The target is a SpaA-like prealbumin fold domain-containing protein from Cytophagales.

Target sequence: MSFANFSFTNTDRTDDQIFNTNLKLTVLDEMGNPVEGATIKLYENEEDYNASENHIKEVFKTDKRGRVTIKDLDAEKYFVNVEKGDLNNYMTGNIVGPLENAKLNKANIIIN

Starting binder sequence: QFYIDELNFGKPFSLEKQRGDYIYRLEFHKEDDDVEVDIYATDVKTGVEVEVDEVDFESEEELKEQLPDLFEKYFGLQ

Computed backbone of the complex, before any changes:
């Protein structure tokens, strides 16, 4: 496979660039298949996660490739609830991070 | 502008440009009608490349509408 790459070199100015801290989640079943339409809620702490209260941002849903990108987060640990029908992540892992600052972080969530 | 025509090859490709202390690289992927743009920044002093974002579009038409904003944001083009 060949990539067509075009490069432009222009150093007009120096920027103090600060990148957002972003998180790309991929939801898979135990067979490794991506899960479309899974519901994702993100929590800042275990207490809120256990109570199913005060999720941050909106409720997310995975796309047709089982993915969602959550933007503008902090370099913190998060608790995540993922559900699709009867499948969930209760026994397969609910902690993501701590995130690395100023990059696109990536994690897989298994539901069963 | 002519870069939009390259998307119609159906193969991934990249555009990159240095802006200040970083070289930004936009990597375009097309699956069916969807286009995913992966965004990388390379620190010119260290040579370390890090993926900093990605943006998804539901069609080439949506990409064409938003591409000027992407170019302005990462490449500084108008």
């Amino acid at each position: 496979m060949s990539f067509a790459n075009f490069s432009f070199t222009n150093t007009d100015r120096t920027d103090d660039q600060i990148f957002n801290t972003n998180l790309k989640l991929t939801v898979l079943d135990e067979m490794g298949n991506p899960v479309e339409g899974a519901t994702i809620k993100l929590y800042e702490n275990e207490e809120d996660y256990n109570a199913s209260e005060n999720h941050i941002k909106e409720v997310f849903k995975t796309d047709k490739r089982g993915r969602v990108t959550i933007k503008d987060l902090d370099a913190e640990k998060y608790f995540v609830n993922v559900e699709k029908g009867d499948l969930n992540n209760y026994m397969t892992g609910n902690i993501v991070g701590p995130l690395e600052n100023a990059k696109l972080n990536k994690a897989n969530i298994i539901i069963n | 502008q002519f870069y939009i025509d390259e998307l119609n090859f159906g193969k991934p490709f990249s555009l990159e440009k240095q802006r200040g202390d970083y070289i930004y690289r936009l990597e375009f992927h097309k699956e069916d009608d969807d286009v995913e743009v992966d965004i990388y920044a390379t620190d010119v002093k260290t040579g370390v490349e890090v993926e900093v974002d990605e943006v998804d579009f539901e069609s080439e038409e949506e990409l064409k509408e938003q591409l000027p904003d992407l170019f302005e944001k990462y490449f500084g083009l108008q």

All structures and outcomes here are computed rather than measured, with each effect inferred by comparing predicted complexes.

## Mutant 1

Problem: Which is predicted to bind more tightly, the binder's Val52Pro mutant or its parent, the starting design?

Solution: The parent. In binder strand 4, Val52 rests against target Phe19 and makes a backbone hydrogen bond to target Asn22. Proline keeps the first contact but loses the second, plausibly because it lacks a backbone NH. The binder shifts, and its Glu54 also loses a backbone bond to target Lys71.

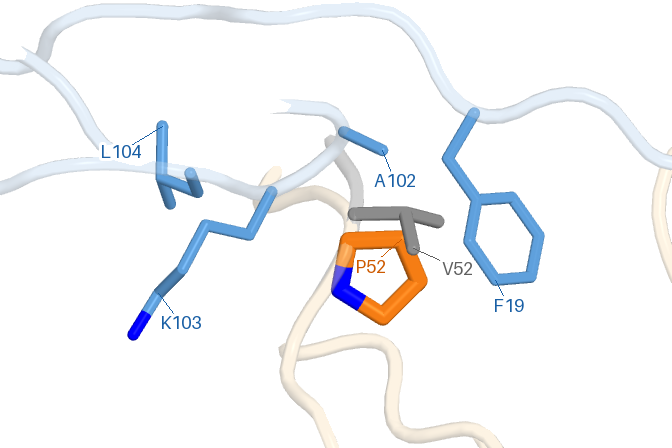
Val52Pro near target Phe19 and Leu104, with the old side chain gray, the new one orange and target residues blue. Each close-up shows one of several predicted models, with close polar atoms joined by dashes; the text counts only contacts that most of the models share.

## Mutant 2

Problem: Is Leu15Ile+Tyr22Trp+Val52Tyr+Asp53His likely to harm binding?

Solution: Yes, severely, and no reliable complex is predicted. In the parent, Leu15 makes no lasting contact, Tyr22 and Val52 lean on target Phe19, and Asp53 hydrogen-bonds to target Asn22 and pairs with target Lys71. Larger rings may crowd this area, but no single substitution can be blamed.

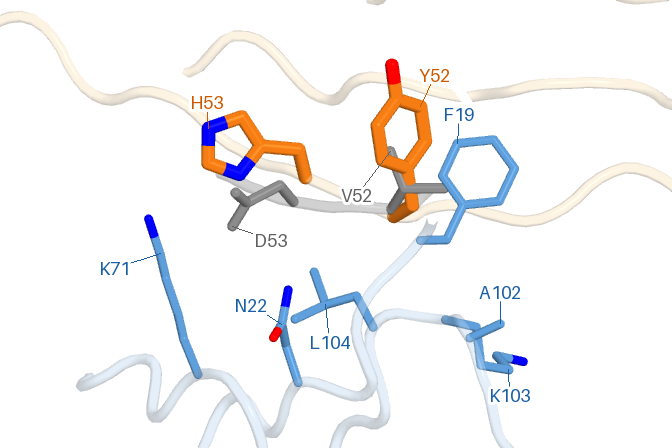
Val52Tyr and Asp53His near target Phe19, Asn22 and Lys71.

## Mutant 3

Problem: Say we introduce Tyr24Ile. Should we expect a gain, a loss or no real change in binding?

Solution: A predicted gain, so this mutant becomes the parent. In binder strand 2, Tyr24 hydrogen-bonds to target Gln17 and touches target Phe19. Isoleucine keeps only the Phe19 contact, and the binder repositions. The contacts alone do not explain the gain, though a compact hydrophobic side chain may fit better here.

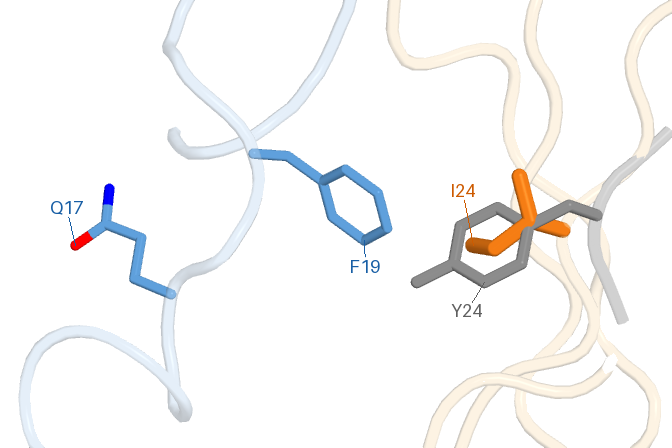
Tyr24Ile beside target Gln17 and Phe19.

## Mutant 4

Problem: Does predicted binding survive Glu31Ala+Ala41Met+Asp53Glu+Asp56Gly intact?

Solution: No, it weakens greatly. Ala31 gives up the salt bridge to target Arg65, and Glu53 loses the aspartate's links to target Asn22 and Lys71. Met41 still meets target Phe19, while Gly56 removes a negative charge near target Asp63. The shifted binder also loses the salt bridge from its Glu36 to target Lys24. Any of the substitutions could contribute.

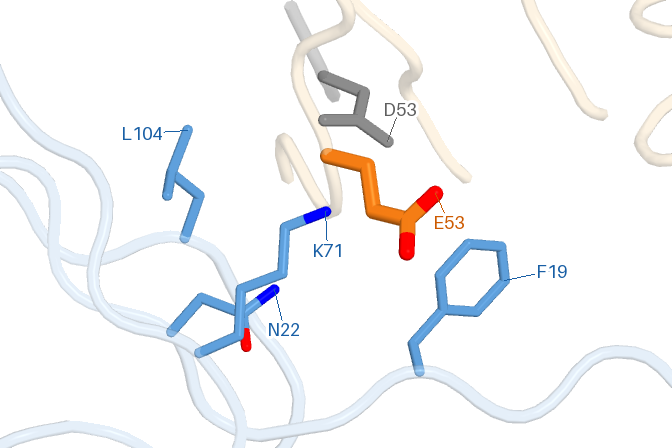
Asp53Glu near target Asn22, Lys71 and Leu104.

## Mutant 5

Problem: How does Glu51Arg affect the computed favourability of binding?

Solution: It falls sharply, leaving no dependable model of the complex. Glu51, in binder strand 4, lies against target Leu104, bonds to it backbone to backbone, and forms a salt bridge with target Lys106. Arginine probably turns that attraction into repulsion, unsettling the strand pairing too.

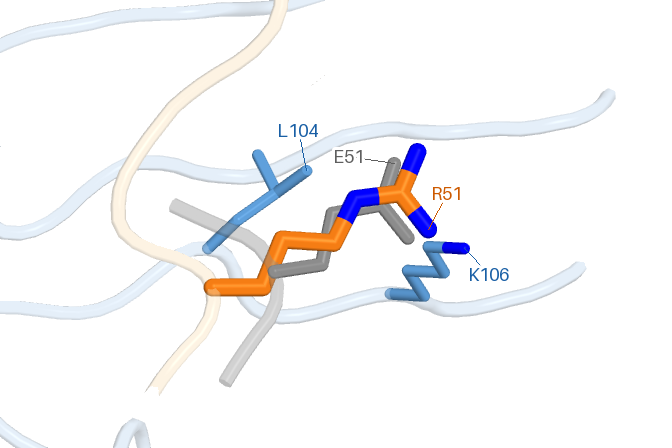
Glu51Arg beside target Leu104 and Lys106.

## Mutant 6

Problem: Is Glu54Pro expected to make the binder weaker?

Solution: Yes, much weaker, with no convincing bound arrangement. Further along strand 4, binder Glu54 forms a salt bridge with target Lys24 and a backbone hydrogen bond to target Lys71. Proline removes the charge and constrains the backbone. Since it suits strands poorly, backbone disruption is a likely cause.

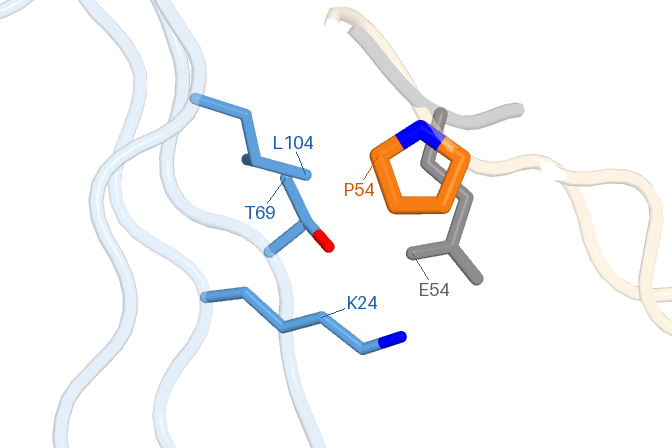
Glu54Pro near target Lys24, Thr69 and Leu104.

## Mutant 7

Problem: Compare Glu36Lys with the parent: which is predicted to hold the target more tightly?

Solution: The parent. From binder strand 3, Glu36 makes salt bridges with target Lys24 and Arg65. Lysine instead places a positive charge near target Lys24 and Arg67, and repulsion from this basic patch probably accounts for the loss.

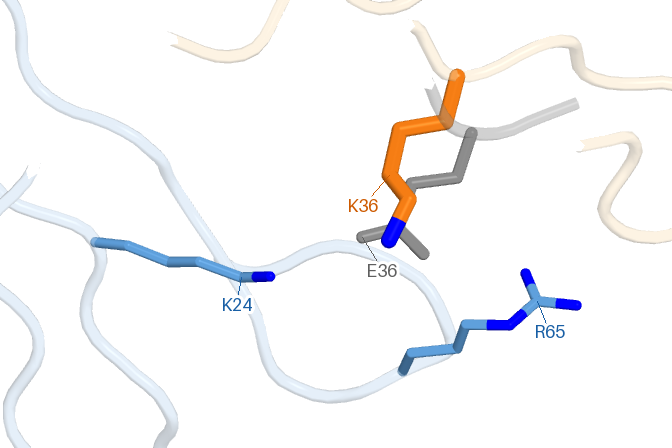
Glu36Lys beside target Lys24 and Arg65.

## Mutant 8

Problem: Is Asp32Gly+Ala41Val+Glu54Asn+Val55Ala likely to be harmful?

Solution: No, it is predicted to be neutral, and the parent stays. Asn54 trades the salt bridge with target Lys24 for a hydrogen bond to target Thr69, keeping the backbone bond to target Lys71. Val41 still touches target Phe19, and binder positions 32 and 55 lose only marginal contacts. As the binder moves, its Ile24 and Val52 leave target Phe19 while its Tyr74 reaches target Ile18, so gains and losses may cancel.

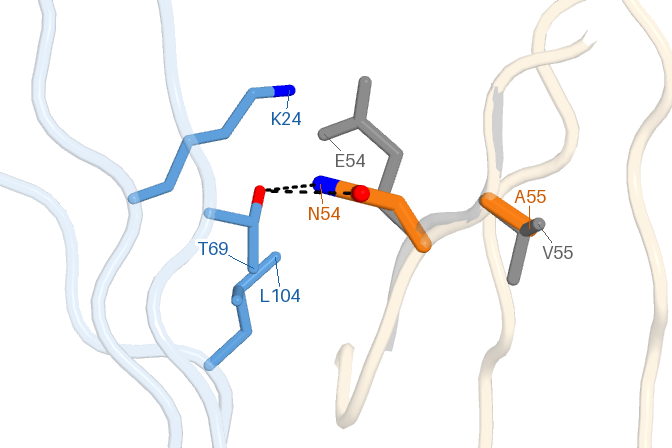
Glu54Asn and Val55Ala near target Lys24, Thr69 and Leu104, with the old binder laid onto the new pose.

## Mutant 9

Problem: Suppose we make Val52Ile. Is the prediction a gain, a loss or no real change?

Solution: A gain, and this mutant is the new parent. Like valine, isoleucine touches target Phe19 and keeps the backbone bond to target Asn22, but it also reaches target Ile18. The binder shifts, bringing its Tyr74 against target Ile18 and taking its Ile24 off target Phe19. The extra carbon probably covers this hydrophobic patch better while preserving a branched shape that suits a strand.

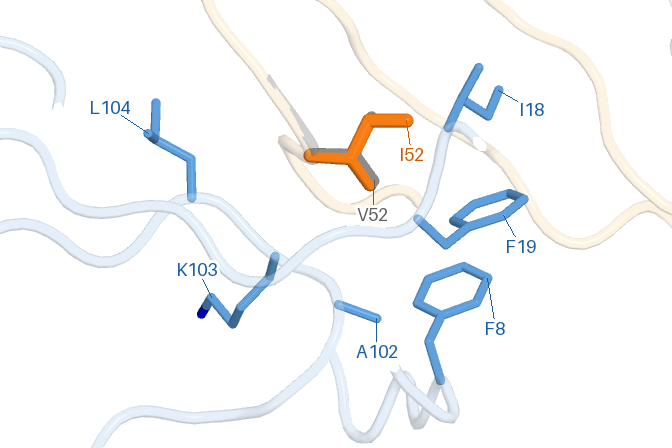
Val52Ile near target Ile18 and Phe19, with the old binder laid onto the new pose.

## Mutant 10

Problem: Does modelled binding come through Asp53Glu intact?

Solution: No, it weakens greatly. Both acids lie against target Lys71 and form a salt bridge with it, so the direct contacts do not explain the loss. Elsewhere, binder Glu54 gains contacts with target Leu104 and Lys106 but loses its backbone bond to target Lys71, and binder Glu36 parts from target Lys24. The longer side chain may pull strand 4 out of position.

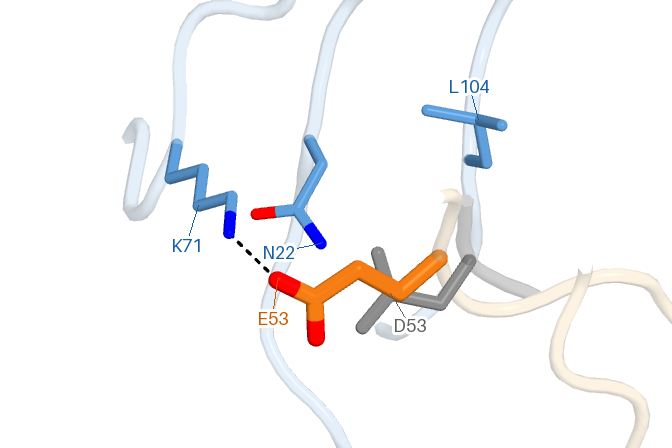
Asp53Glu beside target Asn22, Lys71 and Leu104.

## Mutant 11

Problem: What does Val55Trp do to the computed favourability of binding?

Solution: It is essentially unaffected, and the parent is retained. Valine and tryptophan alike only graze target Lys71. Binder Glu54 gains a hydrogen bond to target Thr69, while binder Arg19 leaves target Ile18. Position 55 seems too peripheral for added bulk to matter.

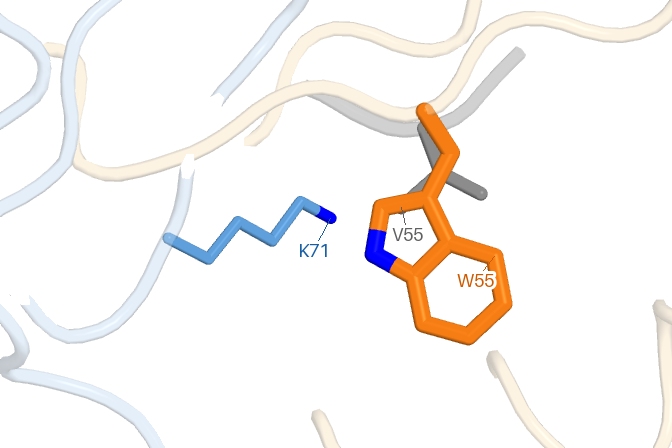
Val55Trp near target Lys71.

## Mutant 12

Problem: Is Glu31Arg predicted to weaken the binder?

Solution: No, predicted binding is about unchanged, so the parent stays. Glu31, in a binder loop, forms salt bridges with target Arg65 and Arg67. Arginine loses both, yet still lies against Arg65 despite their like charges, and the binder shifts. The contacts would suggest a penalty, but perhaps these loop salt bridges contribute little.

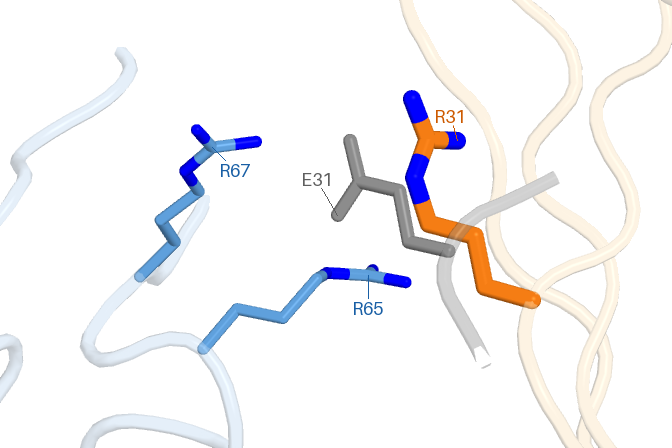
Glu31Arg beside target Arg65 and Arg67.

## Mutant 13

Problem: Which should bind more tightly in the model, Glu54Met or the parent?

Solution: Neither; they look equivalent, and the parent is kept. Methionine gives up the salt bridge with target Lys24 but, in a shifted pose, nestles against target Lys24, Thr69 and Leu104. The backbone bond to target Lys71 survives. Together with the Asn54 mutant, this suggests that binder position 54 can do without a negative charge.

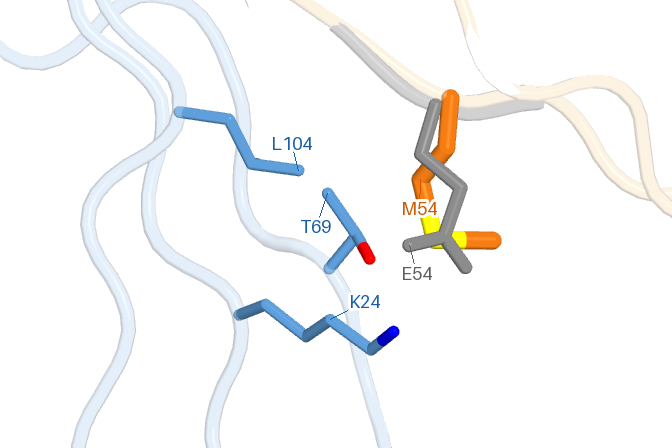
Glu54Met among target Lys24, Thr69 and Leu104.

## Mutant 14

Problem: Is Lys17His+Glu31Pro+Glu36Leu+Asp56Asn likely to hurt binding?

Solution: No, it is predicted to help, and this mutant becomes the parent. Asn56 removes a negative charge near target Asp63 and hydrogen-bonds to target Arg65. Leu36 exchanges salt bridges with target Lys24 and Arg67 for packing against Arg65. Pro31 also gives up salt bridges and only brushes target Arg65, while position 17 makes no steady contact either way. Relieved repulsion and new packing may outweigh the lost charge pairs, but the binder shifts and no substitution can be credited alone.

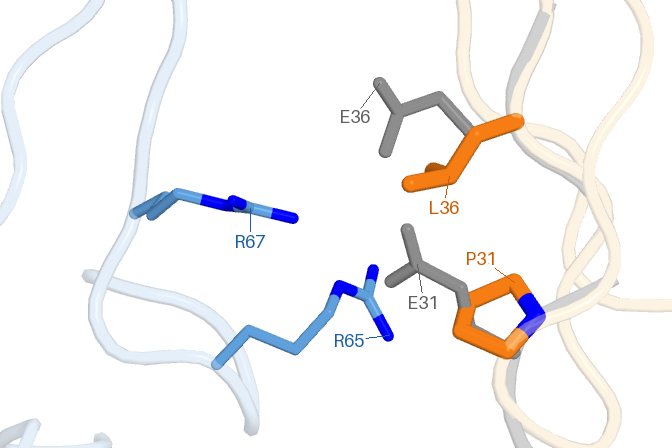
Glu36Leu and Glu31Pro near target Arg65 and Arg67, with the old binder laid onto the new pose.

## Mutant 15

Problem: Say we build in Glu54Arg. Do we expect a gain, a loss or no real change?

Solution: A large predicted loss. The backbone bond to target Lys71 remains, but arginine forfeits the salt bridge with target Lys24 and sits near positively charged target Arg67. Binder Asn56 also loses its bond to target Arg65. Since methionine was tolerated at position 54 in an earlier parent, repulsion is a likelier cause than the missing salt bridge.

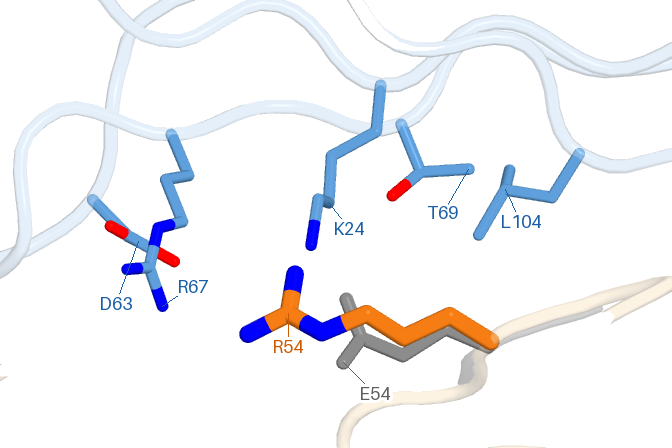
Glu54Arg near target Lys24, Asp63 and Arg67.

## Mutant 16

Problem: Does predicted binding survive Arg19Glu+Asp53Tyr+Glu54Asp+Lys73Met intact?

Solution: No, it weakens, and the parent stands. Tyr53 replaces the salt bridge to target Lys71 with a hydrogen bond and broad packing. Asp54 still pairs with target Lys24 and bonds to target Thr69, but loses the backbone bond to target Lys71. Met73, in binder helix 2, reaches target Phe3 and Ala4. Binder residues 19, 52 and 74 all leave target Ile18, although binder Tyr22 arrives there. The new contacts apparently fail to compensate, and the blame cannot be apportioned.

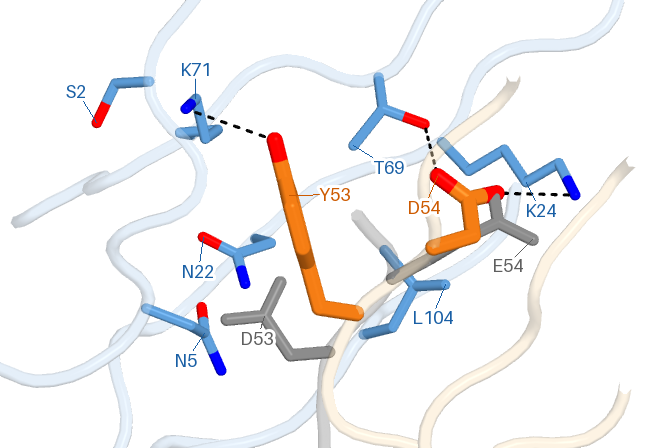
Asp53Tyr and Glu54Asp near target Asn22, Lys24, Thr69 and Lys71.

## What the target wants

The best design is mutant 14, which carries Lys17His+Tyr24Ile+Glu31Pro+Glu36Leu+Val52Ile+Asp56Asn. Its interface is modelled confidently, and it is predicted to bind far better than the starting design.

Final binder sequence: QFYIDELNFGKPFSLEHQRGDYIIRLEFHKPDDDVLVDIYATDVKTGVEVEIDEVNFESEEELKEQLPDLFEKYFGLQ

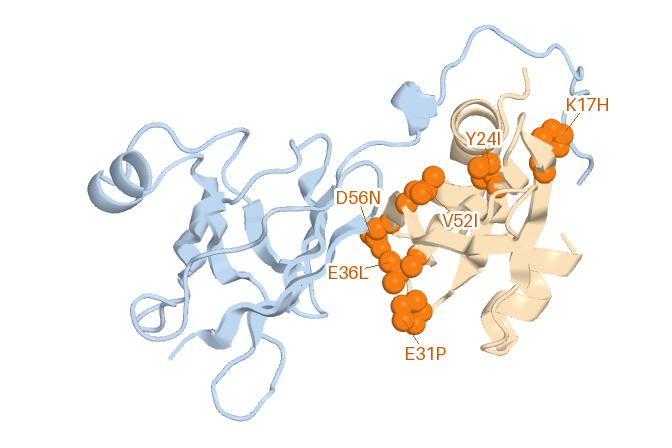
The final complex, with the target pale blue, the binder pale orange and side chains that differ from the start as orange spheres.

The predictions favor an undisturbed binder strand 4, with backbone bonds from Glu51, Ile52 and Glu54 to target Leu104, Asn22 and Lys71, respectively. They favor glutamate at binder position 51 for target Lys106, and the short aspartate at 53 for target Lys71. Position 54 accepts glutamate or methionine.

Target Ile18 and Phe19 appear to want hydrophobic cover. Isoleucine is favored at binder positions 24 and 52, supported by binder Arg19, Tyr22, Ala41 and Tyr74. Around target Lys64 and Arg65, the best design combines acidic Asp32 and Asp34 with uncharged Leu36 and Asn56, the latter two tested only as part of a group. Binder positions 31 and 55 look tolerant.

The predictions argue against proline at binder positions 52 and 54, positive charge at 36, 51 and 54, and lengthening Asp53 to glutamate.